Target, 50S ribosomal protein L29 from Karimacvirus (possibly a single domain of it): MNPEEEIRFYENLKRDLPGKERELSQLERSMRGKSGDELKKIRNKATILAMEIGGMKNTMKAIRHKRGLK

Starting binder, a minibinder of 84 residues: MSKAEKILKKVKDLAVKLAKEWIKQEKSPENRKDIKILADFIVDSNQEDPEILQKALDVLKEPPESVNDLMEKLKEALQILDED

L29 belongs to the large subunit of the ribosome. No laboratory binding data stand behind anything below: the structures, and every effect on binding, are predictions.

The site lay on helical parts of the target. It combined positive charge (Lys40, Lys41, Arg43, Lys45), polar residues (Asn44, Thr47, Asn58), one acid (Asp37) and a nonpolar patch formed by Ile48 and Met51. The binder met it mainly with helices 2 and 4. From helix 2, Asp34, Ile37 and Leu38 lay against target Met51, Phe41 covered Asn44 and Thr47, and Asp44 formed a salt bridge with Lys40. From helix 4, Lys75 lay along Ile48 and Met51, while Asp84, in the tail after it, formed a salt bridge with Lys41.

This starting binder was the first reference. Each mutant was compared with the reference of the moment and replaced it only if it ranked better.

### Mutant 1: positions 34 and 38

The substitutions were aspartate 34 to glutamate and leucine 38 to alanine, both on helix 2. The mutant ranked worse in the prediction, so the reference stayed. In the reference, both side chains touched target Met51; the mutant's modelled complex was too uncertain to read new contacts. Alanine is much smaller than leucine and probably covered less of the nonpolar Met51, though the pair cannot be separated.

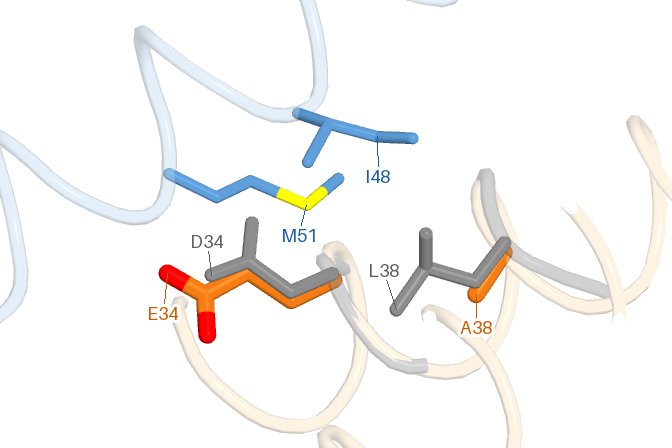
Aspartate 34 to glutamate and leucine 38 to alanine, laid onto the earlier pose, with the old side chains gray, the new ones orange and target residues Ile48 and Met51 blue. The close-ups each come from a single predicted structure, whose polar contacts are dashed; only those that persist from model to model count as bonds in the text.

### Mutant 2: positions 31 and 59

Asparagine 31 became isoleucine on helix 2, and valine 59 became isoleucine on helix 3. Together these substitutions were predicted to strengthen binding by a large margin, and the mutant became the reference. Neither position held a lasting contact with the target before or after, so the interface contacts do not explain the gain. It may have come from within the binder, but nothing here tests that.

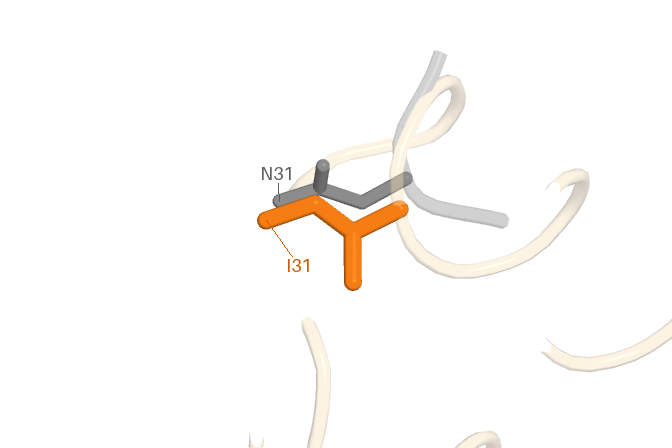
Asparagine 31 to isoleucine, with no target residue close enough to be drawn.

### Mutant 3: positions 30 and 44

This mutant carried glutamate 30 to aspartate and aspartate 44 to arginine, both on helix 2. It was predicted to bind far worse, and the reference was kept. Glu30 had made only a slight contact with target Asn58, whereas Asp44 had formed a salt bridge with target Lys40. No reliable arrangement emerged for the new side chains. Arginine's positive charge would be expected to repel Lys40, a likely contributor to the loss.

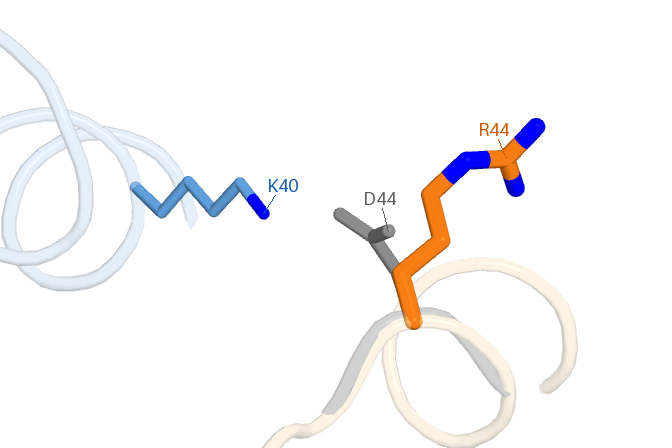
Aspartate 44 to arginine, laid onto the earlier pose near target Lys40.

### Mutant 4: positions 71 and 75

On helix 4, methionine 71 was changed to leucine and lysine 75 to tyrosine. The prediction put this mutant far behind, and the reference did not change. Met71 had brushed target Met51, while Lys75 had lain against both Ile48 and Met51. The model gave no dependable placement for either replacement. Tyrosine's rigid ring may not have fitted where lysine's flexible chain had lain, but the leucine substitution could also have contributed.

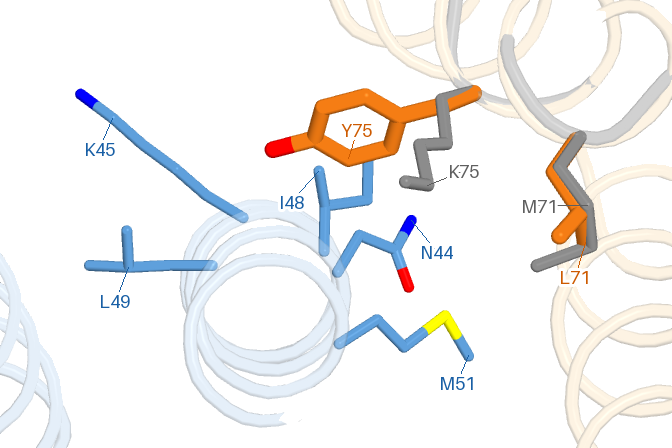
Methionine 71 to leucine and lysine 75 to tyrosine, laid onto the earlier pose, with target residues Asn44, Lys45, Ile48, Leu49 and Met51.

### Mutant 5: positions 30 and 82

Here glutamate 30 was replaced by serine and aspartate 82, on helix 4, by asparagine. Binding was predicted to weaken greatly, leaving the reference in place. Asp82 had been well engaged: its backbone hydrogen-bonded to target Lys41, its side chain lay against that lysine, and it also hydrogen-bonded to Asn44. Asn82 kept only faint contact with the two residues, and Ser30 had no lasting contact. Losing a negative charge beside Lys41 probably hurt.

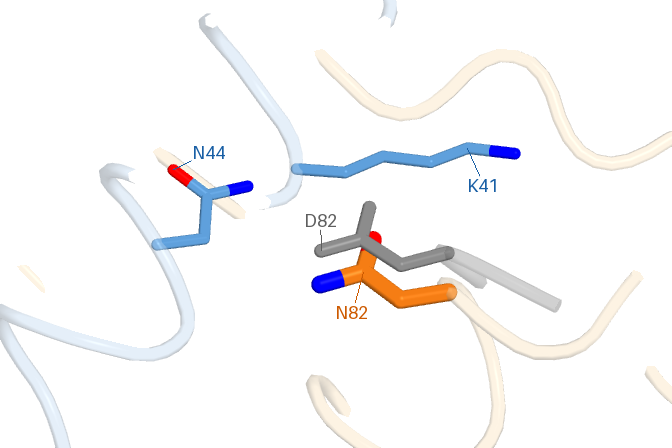
Aspartate 82 to asparagine beside target residues Lys41 and Asn44.

### Mutant 6: positions 82 and 84

The substitutions were aspartate 82 to glutamate and aspartate 84 to lysine. This mutant came out behind in the prediction, and the reference carried on. Glu82 retained the hydrogen bond to target Asn44 but lost both contacts with Lys41. Lys84 lost the salt bridge that Asp84 had made with Lys41, as expected when like charges meet. Elsewhere, Leu38 gained contact with Ile48, while Lys75 lost Met51, Leu78 lost Asn44 and Gln79 lost Ile48.

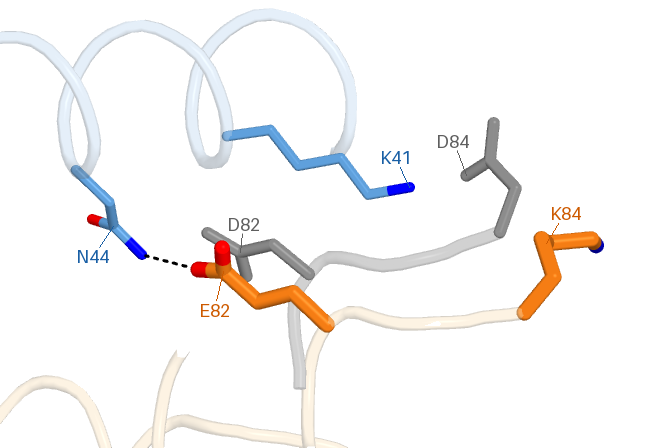
Aspartate 82 to glutamate and aspartate 84 to lysine near target residues Lys41 and Asn44.

### Mutant 7: positions 30 and 37

Glutamate 30 was changed to arginine and isoleucine 37 to tyrosine, both on helix 2. The mutant ranked far worse in the prediction and was not carried forward. Ile37 had rested against target Met51, and Glu30 had made its slight contact with Asn58. The predicted complex was too unsure to show what replaced them. Tyrosine is larger and more polar than isoleucine, so it may have suited the Met51 contact poorly; the part played by Arg30 is unknown.

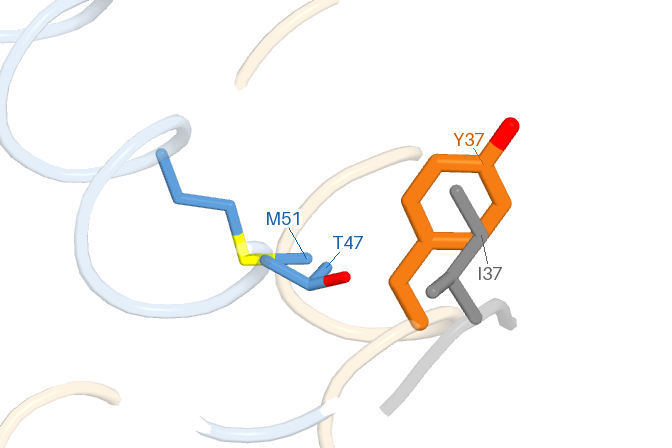
Isoleucine 37 to tyrosine near target residues Thr47 and Met51.

### Mutant 8: positions 34 and 75

Aspartate 34 became asparagine, and lysine 75 became valine. These substitutions were together predicted to weaken binding strongly, so the reference held. Asp34 had touched target Met51 from helix 2, and Lys75 had covered Ile48 and Met51 from helix 4. Neither new contact could be read with confidence. Valine is nonpolar but much shorter than lysine, and it may have reached too little of the patch.

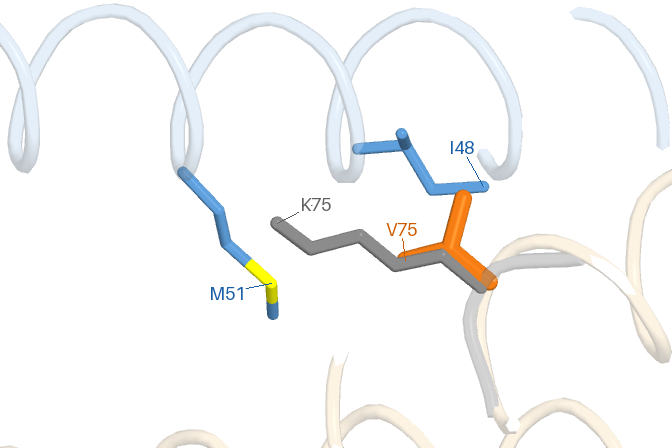
Lysine 75 to valine, laid onto the earlier pose near target residues Ile48 and Met51.

### Mutant 9: positions 71 and 84

Methionine 71 was replaced by lysine and aspartate 84 by asparagine. This mutant was predicted to bind better and became the reference. Met71 had only brushed target Met51, whereas Lys71 lay firmly against it, perhaps through the nonpolar part of its long chain. At position 84, a hydrogen bond to Lys41 took the place of the salt bridge. The gain belongs to the pair, since neither substitution was tried alone.

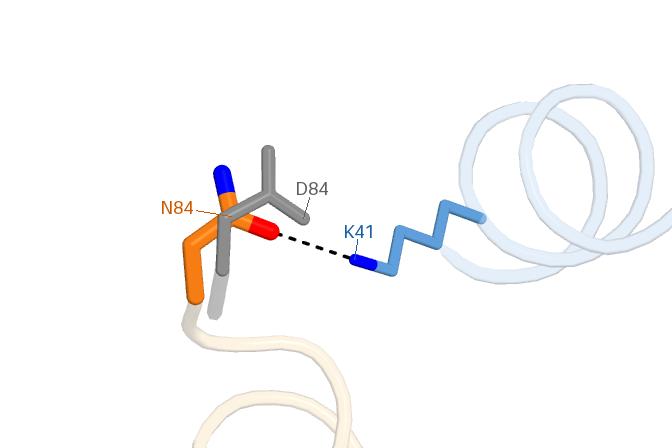
Aspartate 84 to asparagine beside target Lys41.

### Mutant 10: positions 38 and 46

Leucine 38 was changed to phenylalanine, and asparagine 46, in the loop after helix 2, to glutamate. The result came out far behind in the prediction, and the reference remained. Leu38 had lain against target Met51, and Asn46 had hydrogen-bonded to Asp37. The mutant's contacts were too uncertain to interpret. Glutamate would place a negative charge near the acidic Asp37, so repulsion is a plausible part of the loss.

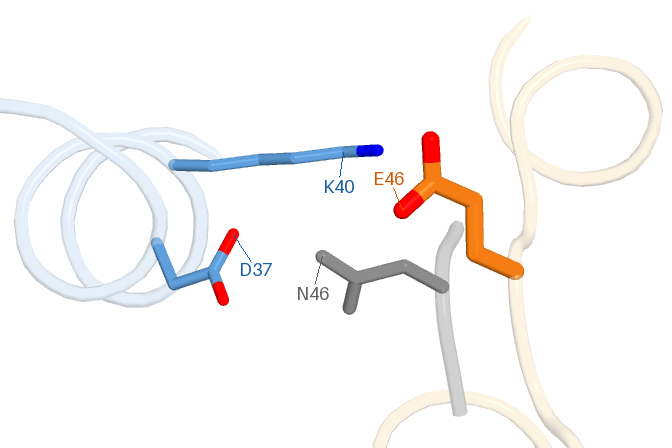
Asparagine 46 to glutamate near target residues Asp37 and Lys40.

### Mutant 11: positions 41 and 46

In this mutant phenylalanine 41 became threonine and asparagine 46 became glutamine. It was predicted to bind far worse, and the reference was retained. Phe41 had covered target Arg43, Asn44 and Thr47, the broadest such contact on helix 2, while Asn46 had hydrogen-bonded to Asp37. No trustworthy contacts were modelled for the replacements. Threonine, small and without an aromatic ring, probably could not cover the same surface.

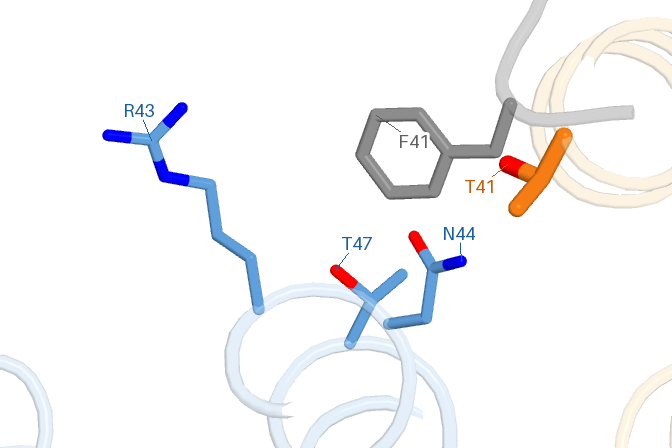
Phenylalanine 41 to threonine near target residues Arg43, Asn44 and Thr47.

### Mutant 12: positions 44 and 82

Both aspartate 44 and aspartate 82 were changed to glutamate. The prediction ranked the mutant far worse, and the reference stood. Asp44 had formed salt bridges with target Lys40 and Arg43; Glu44 kept the one with Arg43 and hydrogen-bonded to Lys40 through its backbone. Glu82 kept Asn44 but again lost Lys41. Lys71 and Lys75 also lost Met51, and Asn84 lost Lys41. Charge was unchanged at both positions, so the longer side chains may have disturbed the fit.

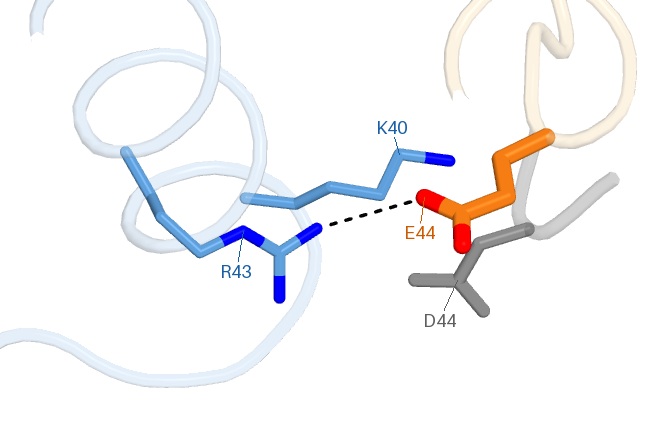
Aspartate 44 to glutamate near target residues Lys40 and Arg43.

### Mutant 13: positions 44 and 71

The substitutions were aspartate 44 to tyrosine and lysine 71 to methionine, the latter restoring the starting residue. Binding was predicted to be much weaker, and the reference was unchanged. Asp44 had paired with target Lys40 and Arg43, and Lys71 had lain against Met51. The model settled on no clear contacts for the new residues. Tyrosine carries no negative charge to answer the two positive residues, which probably contributed.

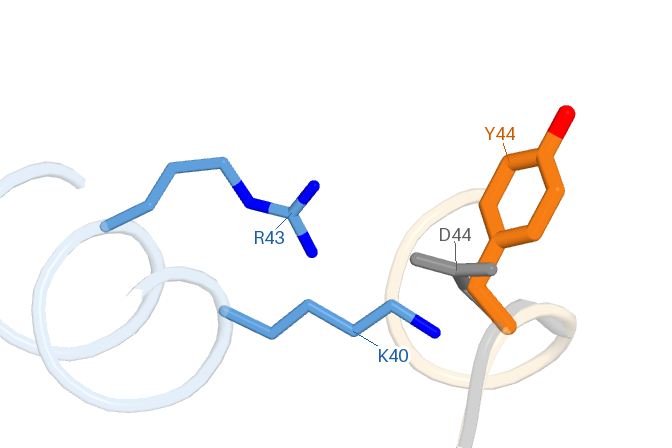
Aspartate 44 to tyrosine, laid onto the earlier pose near target residues Lys40 and Arg43.

### Mutant 14: positions 37 and 78

Isoleucine 37 became threonine on helix 2, and leucine 78 became methionine on helix 4. This mutant ranked far worse in the prediction, so the reference was kept. Ile37 had touched target Met51, and Leu78 had touched Asn44; neither replacement had a contact that could be trusted. Threonine is more polar than isoleucine and likely a poorer partner for Met51. The contribution of Met78 cannot be isolated.

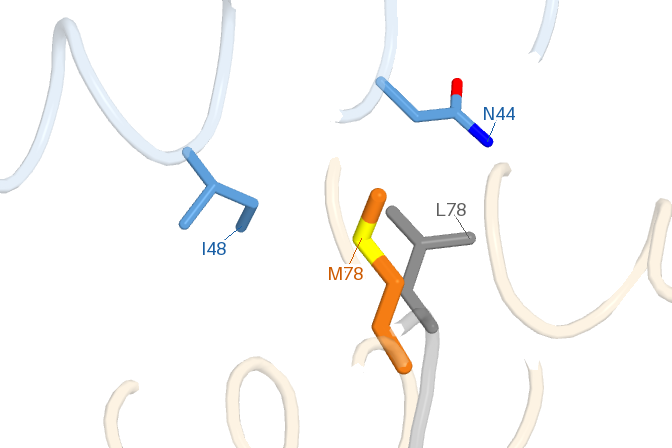
Leucine 78 to methionine near target residues Asn44 and Ile48.

### Mutant 15: positions 44 and 79

Aspartate 44 was changed to glutamate again, this time with glutamine 79 to methionine on helix 4. The mutant came out ahead in the prediction and became the reference. Glu44 kept the salt bridge with target Arg43 but gave up the contacts with Lys40. Met79 lay against Ile48, as Gln79 had, and its nonpolar side chain may have suited that residue better. Glu30 also gained a hydrogen bond to Asn58.

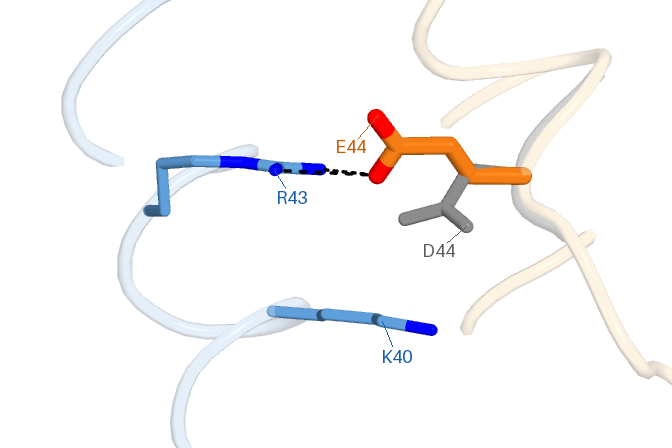
Aspartate 44 to glutamate near target residues Lys40 and Arg43.

### Mutant 16: positions 30 and 34

Glutamate 30 was replaced by isoleucine and aspartate 34 by asparagine. Together they were predicted to weaken binding by a large margin, and the reference stayed. Glu30 had hydrogen-bonded to target Asn58; Ile30, whose side chain cannot hydrogen-bond, made no lasting contact. Asn34 still touched Met51, as Asp34 had, but Lys71 lost its contact there. The lost polar contact at Asn58 probably mattered, though it may not account for the whole drop.

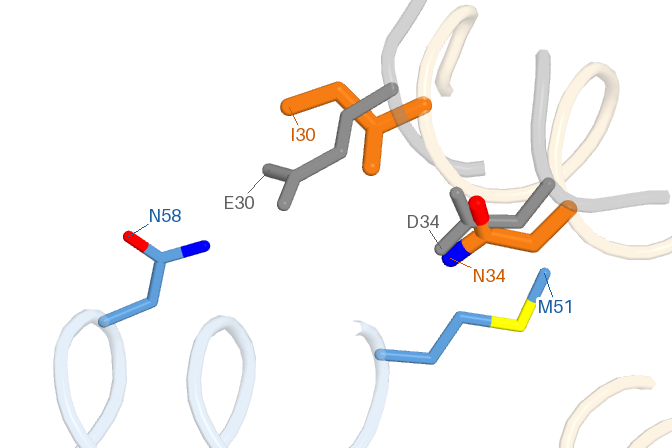
Glutamate 30 to isoleucine and aspartate 34 to asparagine near target residues Met51 and Asn58.

### Mutant 17: positions 52 and 54

On helix 3, isoleucine 52 was changed to lysine and glutamine 54 to glutamate. The mutant was predicted to bind worse, and the reference was not replaced. Neither position held a lasting target contact before or after, so the contacts leave the result unexplained.

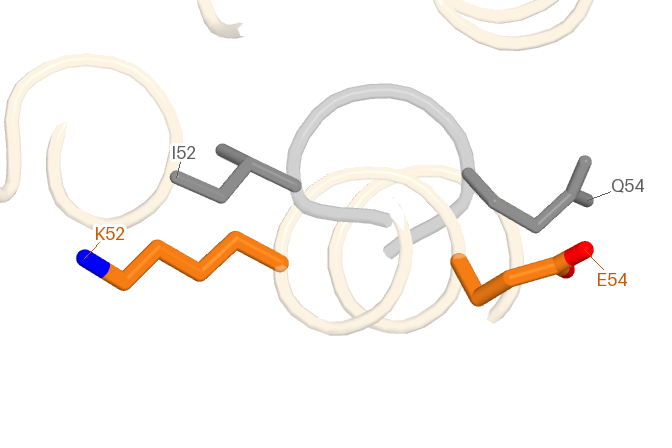
Isoleucine 52 to lysine and glutamine 54 to glutamate, with no target residue close enough to be drawn.

### The final design

The best design overall was mutant 15, predicted to bind far better than the starting binder. It carried Ile31, Glu44, Ile59, Lys71, Met79 and Asn84, and its interface was modelled with confidence.

Final binder: MSKAEKILKKVKDLAVKLAKEWIKQEKSPEIRKDIKILADFIVESNQEDPEILQKALDILKEPPESVNDLKEKLKEALMILDEN

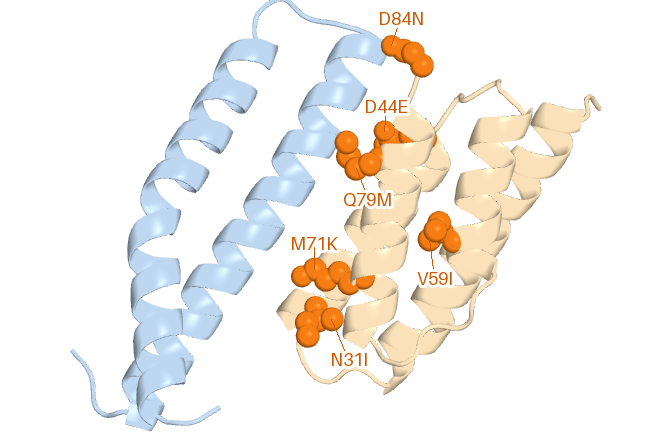
The whole final complex, with the target pale blue, the binder pale orange and the side chains that differ from the start shown as orange spheres.

### What this target wants from a binder

The predictions favored a nonpolar centre bordered by polar and acidic contacts. Around target Ile48 and Met51, they favored isoleucine at 37, leucine at 38, lysine at 75 and, in the later designs, lysine at 71 and methionine at 79. Phenylalanine at 41 covered Arg43, Asn44 and Thr47, and leucine at 78 met Asn44. Every mutant that altered 37, 38, 41, 75 or 78 ranked worse, but always with a second substitution present.

Near the target's positive residues, an acid was favored at 44: arginine and tyrosine appeared only in mutants that fell far behind. Glutamate there appeared in one mutant that lost and one that gained, so its partner mattered. Aspartate was favored at 82, where even glutamate, which keeps the charge, accompanied losses twice. At 84, asparagine came with a gain and lysine with a loss.

Glutamate at 30 and aspartate at 34 were also best left alone, as was asparagine at 46, although its hydrogen bond to Asp37 was absent from the final interface. The predictions advise against placing positive charge beside Lys40 or Lys41, and against trimming or enlarging the side chains around Met51. Positions away from the interface deserve attention too: changes at 31 and 59 came with a large predicted gain, and changes at 52 and 54 with a loss, neither explained by contacts. Because substitutions came in pairs throughout, each of these preferences remains provisional.